The starting design is an 85-residue minibinder that lays its fourth strand along an exposed strand of the target, a dTTP/UTP pyrophosphatase from Chloroflexota. All structures and binding effects here come from computation, not experiment.

Target: MSTDTKTHSVVLVLASKSRRRLSIIRNAWPYSFVIKPSTTIEDTPNINETVQAYTSRIALDKIKIISKYKSPQRFFVSADTAVYVDDSILLKPSSDSDALMMLEKLRNKEHIVSTSVSINSVLLDEPIVVNTTTKVRFNNYSFHEMKNYIAACAPLDKSGGYAIQDKKFNFVSKITGCYLNVVGLPMCSLTQQIGKISPDVAKRIKLLSCTACKTNPCNMAENTMEVK

Starting binder: MKLKIIKELEDGKVFFGKELESGDVFAYFKDIDKAIFLGLSDDFNLSNPEELEEFFKAFGMSEKVLKEFIKFLKEEFPERVKKIL

Backbone model:
Amino acid sequence: MSTDTKTHSVVLVLASKSRRRLSIIRNAWPYSFVIKPSTTIEDTPNINETVQAYTSRIALDKIKIISKYKSPQRFFVSADTAVYVDDSILLKPSSDSDALMMLEKLRNKEHIVSTSVSINSVLLDEPIVVNTTTKVRFNNYSFHEMKNYIAACAPLDKSGGYAIQDKKFNFVSKITGCYLNVVGLPMCSLTQQIGKISPDVAKRIKLLSCTACKTNPCNMAENTMEVK
Amino acid sequence: MKLKIIKELEDGKVFFGKELESGDVFAYFKDIDKAIFLGLSDDFNLSNPEELEEFFKAFGMSEKVLKEFIKFLKEEFPERVKKIL
Repeated sequence: MSTDTKTHSVVLVLASKSRRRLSIIRNAWPYSFVIKPSTTIEDTPNINETVQAYTSRIALDKIKIISKYKSPQRFFVSADTAVYVDDSILLKPSSDSDALMMLEKLRNKEHIVSTSVSINSVLLDEPIVVNTTTKVRFNNYSFHEMKNYIAACAPLDKSGGYAIQDKKFNFVSKITGCYLNVVGLPMCSLTQQIGKISPDVAKRIKLLSCTACKTNPCNMAENTMEVK
Repeated sequence: MKLKIIKELEDGKVFFGKELESGDVFAYFKDIDKAIFLGLSDDFNLSNPEELEEFFKAFGMSEKVLKEFIKFLKEEFPERVKKIL
């Protein structure tokens, strides 16, 4: 085909292997998009690196790789998520045993979920990075419940050893902040940054309902958006 | 952006092809006027076909269309797909 009766004028390039982020973008992004999944192992945190600095550095590293070839009408987006508890940054577990240890560390405690999102385009001299944190408190689940969750859901691709949207995951007692940040992509923050580059594109993004975002400059959680 | 359509399915509702500048492979869904592109640069690794299936199911690709898309990938990129399996 050399005849192009319709070209997609705006394309998002998602630098993520996360099915959760893909599901969010599929529902929220109104145009076509590119996925560039990777199986490469991400860098570990530096000594004394905060969880916010860590996820920001990783998101920036990903965006630089994926956006080497900028082109008009492409928004390059990367994200990185990590969990922080008791002076420890929790990444993706290496095994079921590691996932158990992480869930034990999180049990009956409050932890921080940090997601950094980076954006690049031809309209930017350098990538934008933004960090969002959400506080999550877990209940006092049993060892049996942990084992059952890991066996049923195999959370080895998820920082902290859990995915809040897993159907058999009922470990949360409280969330303070953006729910979609815990899922892996804080859409209100992303939309706000896209709005600085292209207000028309930002207006078209269908935002998911998220009570955690209602107190920020973005009032989109008050809209009747469905979480899908 | 210049699209080359290579395969048509579902009575003209689904198209597979390549973006000529990047070499990215795509599936286009006419009913929703959206394409999902798979970036096949040197940094991309198709290490697990089940992972691709789950990825495209999250996009909403039907099992029938997904099987055809995997077949299309094998035909267009046999060396990369062989390394997955």

Binder A35, F37 and G39 pair backbones with target F33 and I35. Nearby, the binder's first helix sets F55 and F59 against a patch that includes target L22, R26, F33 and I35. This design is the first template, the running best on which each variant is built.

## Variant 1

Q: What does K34→R + F37→L do?

A: Predicted binding is stronger, and this becomes the template. Binder R34 keeps lysine's hydrogen bonds to the backbone of target R26 and W29. L37 preserves the strand pairing and still rests on target V34, but gives up packing against F33. These largely unchanged contacts don't explain the gain.

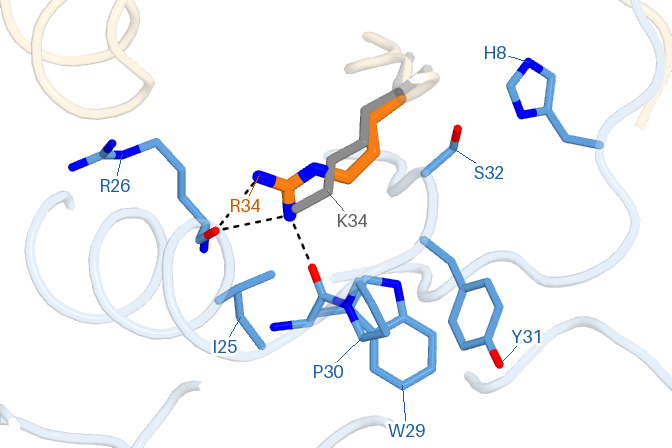
K34→R near target R26, W29 and P30, with the old side chain gray, the new one orange and target residues blue. The close-ups each come from a single predicted structure, whose polar contacts are dashed; only those that persist from model to model count as bonds in the text.

## Variant 2

Q: How does D24→W + D43→Q + F44→V fare?

A: Predicted binding is essentially unchanged, so the template stays. The large W24 reaches target V34 and Y69, and Q43 settles against target T39. Meanwhile, the smaller V44 nearly loses touch with target P37. Gains and losses may cancel.

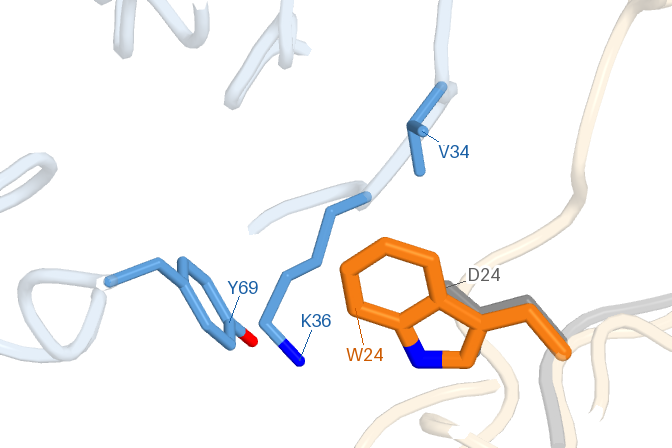
D24→W beside target V34, K36 and Y69.

## Variant 3

Q: What about K2→S + D42→T, both in loops?

A: The pair is expected to hurt and is dropped. Binder K2 lies against target T5, a contact the short serine cannot keep. Position 42 has no lasting target contact either way. The lost packing may contribute, though it is thin evidence.

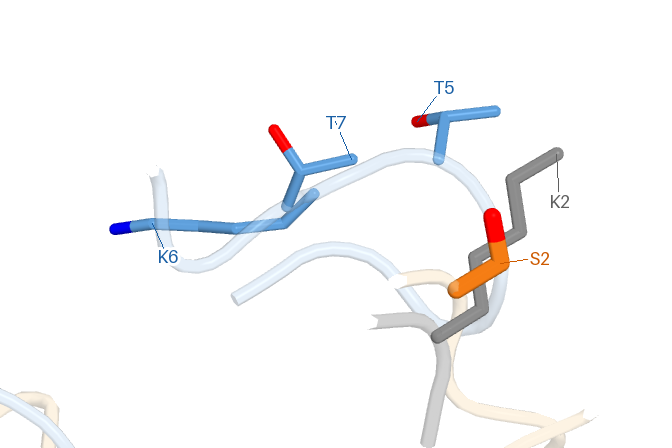
K2→S near target T5, K6 and T7.

## Variant 4

Q: What happens with L3→I + L37→I?

A: This variant is predicted to bind worse, with no reliable placement on the target. In the template, which stays, binder L3 pairs with target K6 and L37 with target F33 and I35. Isoleucine branches closer to the backbone than leucine and might fit poorly at either site.

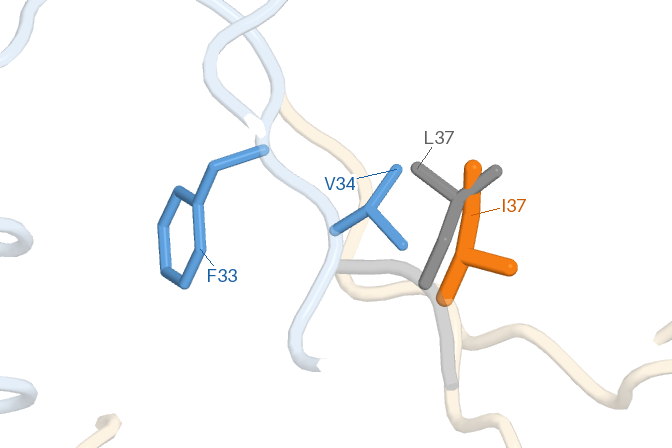
L37→I next to target F33 and V34.

## Variant 5

Q: How does the helix respond to E54→D + F59→Y?

A: Predicted binding holds about level, and neither mutation is kept. Binder D54 retains the salt bridge to target R19, so a shorter acid seems sufficient. Y59 still lies against target R26 and F33, though no longer L22.

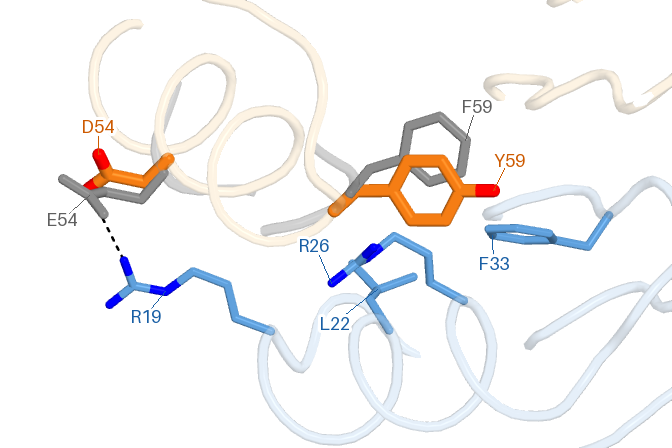
F59→Y and E54→D with target R19, L22, R26 and F33.

## Variant 6

Q: Does I5→V + G39→N make a difference?

A: Predicted binding barely moves, leaving the template in place. Binder position 5 only grazes the target's N-terminal end with either residue. N39 keeps glycine's backbone pairing with target I35, so there appears to be room for a side chain, but asparagine adds no contact.

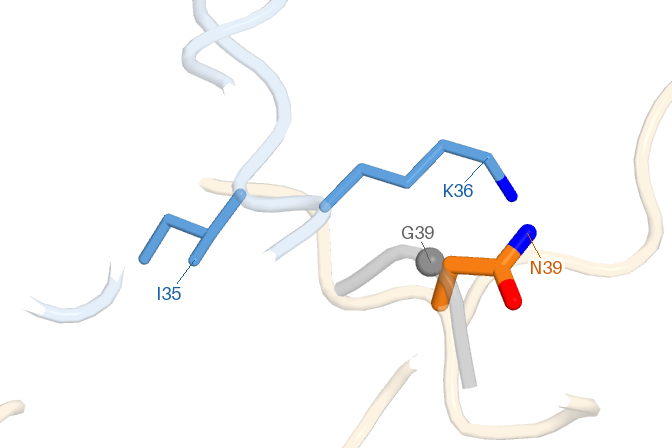
G39→N alongside target I35 and K36.

## Variant 7

Q: What follows from E19→K + D33→A + F59→H?

A: Predicted binding is much weaker, and the variant, lacking a dependable pose, is discarded. In the template, binder E19 and D33 form salt bridges with target R74 and K6. Lysine reverses one charge and alanine removes the other, while histidine brings a more polar ring to target L22 and F33. Any of these could be costly.

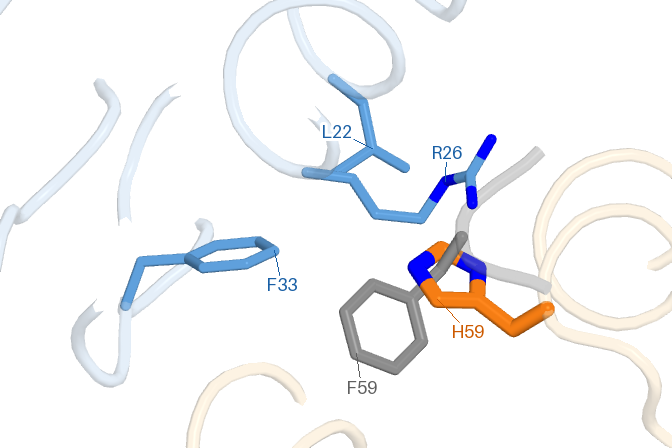
F59→H near target L22, R26 and F33, with the variant laid onto the template's pose.

## Variant 8

Q: Where does F15→K + S41→P lead?

A: It is predicted to bind better and takes over as the template. Neither original residue holds a steady contact. Now binder P41 packs against target P37 and K15 brushes target M1, although binder F59 loses target F33. Proline may also stiffen its loop, but the two mutations' effects cannot be separated.

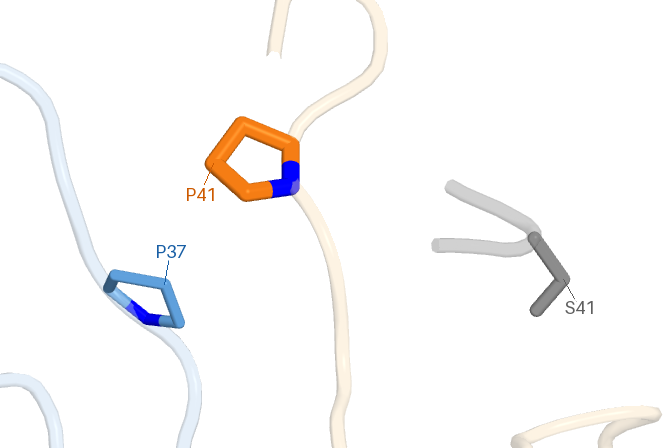
S41→P beside target P37, with the old binder laid onto the new pose.

## Variant 9

Q: What comes of S22→L + G60→K?

A: Predicted binding drops sharply, no trustworthy pose emerges, and the template stays. Binder S22 has no persistent contact and G60 only skims target R26, so lost contacts explain little. Lysine might repel that arginine, or the loop after the helix may need glycine's flexibility.

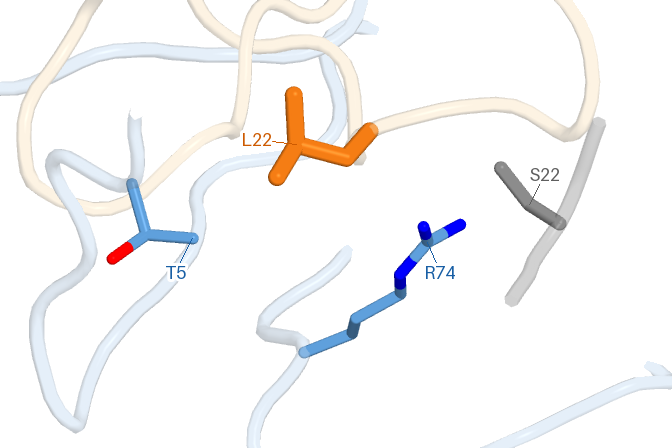
S22→L near target T5 and R74, with the variant laid onto the template's pose.

## Variant 10

Q: What is the effect of R34→L + L38→K + F55→Q?

A: The trio is expected to hurt badly and is set aside. The binder adopts a different pose, with L34 pairing with target I35 and K38 moving from target P37 to Y31 and S32. Leucine cannot make R34's side-chain hydrogen bonds, and polar Q55 abandons the packing on target K17, I35 and P37. Losing these anchors plausibly lets the strand slip.

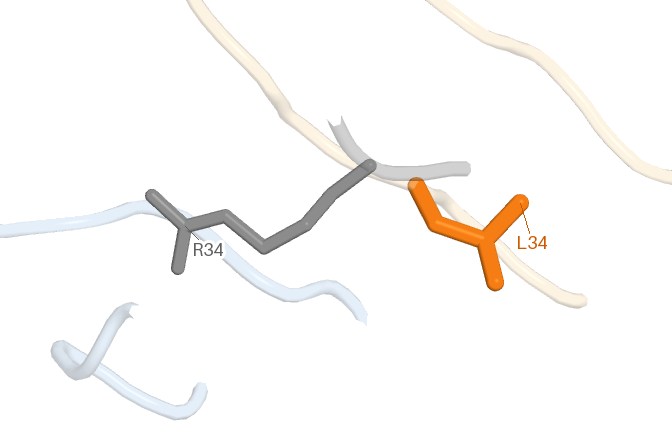
R34→L, with the old binder laid onto the new pose and no target residue close enough to draw.

## Variant 11

Q: How about L3→E + I36→E?

A: This one is predicted to bind far worse, has no convincing pose and goes no further. Binder L3 is only at the fringe of the interface, but I36 packs against target R26 and F33. Burying a charge there is probably unfavorable, even beside an arginine.

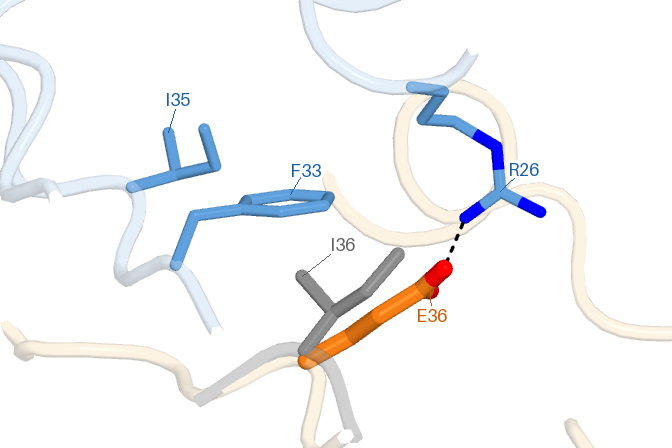
I36→E with target R26, F33 and I35.

## Variant 12

Q: What does E8→Q + R34→Q + E54→D bring?

A: Predicted binding is greatly reduced and the pose is uncertain, so the template stands. Binder E8 has no steady contact, and E54→D was tolerated in variant 5. That casts suspicion on R34→Q: shorter, neutral glutamine may not sustain the hydrogen bonds to the backbone of target R26 and W29.

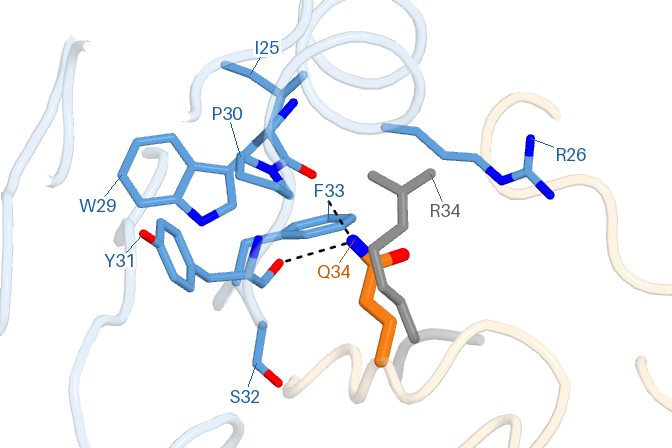
R34→Q near target R26, W29, P30 and Y31.

## Variant 13

Q: How does D31→E + G39→L + F55→M turn out?

A: Predicted binding is much stronger, making this the template. The longer binder E31 forms a salt bridge with target R26, which aspartate hardly reached. L39 keeps the backbone pairing and adds packing on target V34 and K36. Flexible M55 retains target K17 and P37 while trading I35 for L22.

The pose shifts too. Binder D43 gains a hydrogen bond to target T39, P41 leaves target P37, and R34 leaves target P30 and approaches the like-charged R26. No single mutation can claim the gain.

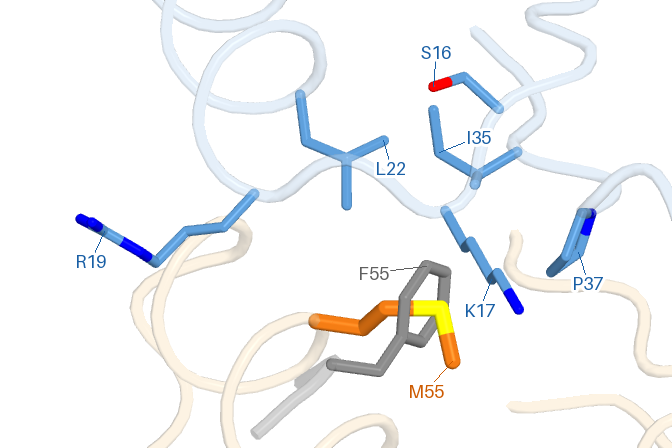
F55→M among target K17, R19, L22, I35 and P37.

## Variant 14

Q: What happens with D24→P + A58→S?

A: Predicted binding is far weaker, and both mutations are dropped. Binder D24 now forms a salt bridge with target K36, which proline cannot, and proline may also distort the strand. The more polar S58 keeps target R19 but loses alanine's contact with L22. The pose shifts, breaking binder E31's bridge to target R26.

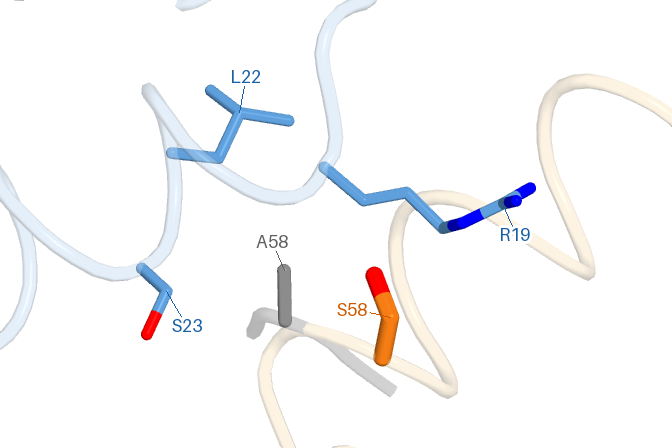
A58→S near target R19, L22 and S23.

## Variant 15

Q: What does D33→L + L37→A do?

A: The pair is expected to hurt severely, gives no reliable pose and is not kept. Binder D33 has no steady contact in this template, whereas L37 sits in the paired strand and covers target V34. Alanine may be too small for that job, though D33→L could also disturb its loop.

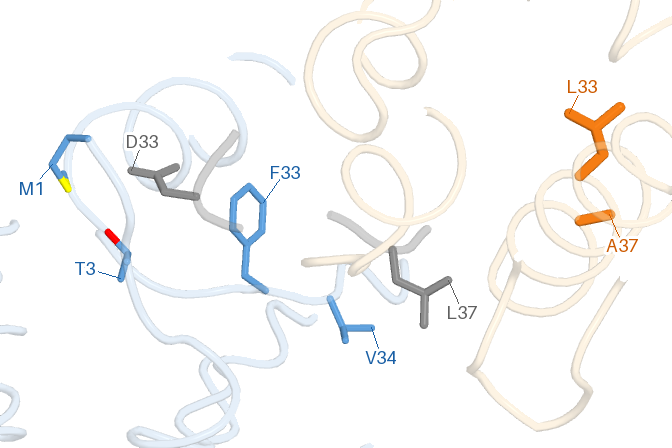
L37→A and D33→L with target M1, T3, F33 and V34, the variant laid onto the template's pose.

## What the target wants

The best design is variant 13, predicted to bind far better than the start, with a confidently modelled interface. It carries F15→K + D31→E + K34→R + F37→L + G39→L + S41→P + F55→M.

Final binder: MKLKIIKELEDGKVKFGKELESGDVFAYFKEIDRAILLLLPDDFNLSNPEELEEMFKAFGMSEKVLKEFIKFLKEEFPERVKKIL

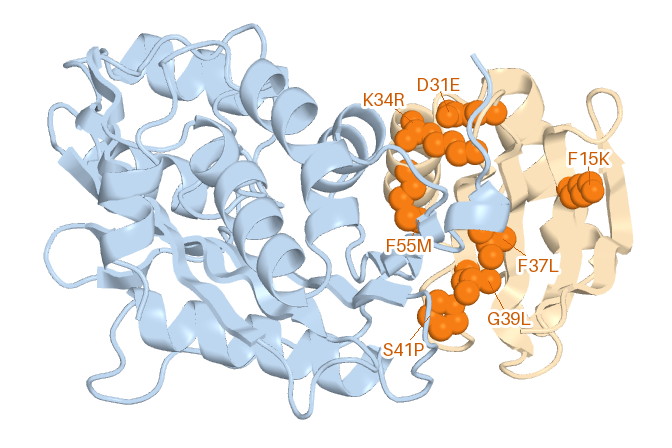
The final complex, with the target pale blue, the binder pale orange and side chains that differ from the start as orange spheres.

The predictions favor a binder strand, positions 35 to 39, paired with target F33 and I35 and lined with nonpolar side chains: isoleucine at 36 and leucines at 37 and 39. Just before it, binder position 34 suits a long, positive side chain, such as arginine, that reaches the backbone of target R26 and W29.

On the binder's helix, they favor methionine at 55, alanine at 58 and an aromatic ring at 59 over the patch around target L22 and I35. Around the rim, binder acids at 24, 31, 51 and 54 meet target K36, R26, K17 and R19.

Because mutations came in groups, the warnings are inferences. The predictions argue against a charge at binder 36, polar replacements at 55 or 58, histidine at 59, leucine or glutamine at 34, alanine or isoleucine at 37, and proline at 24.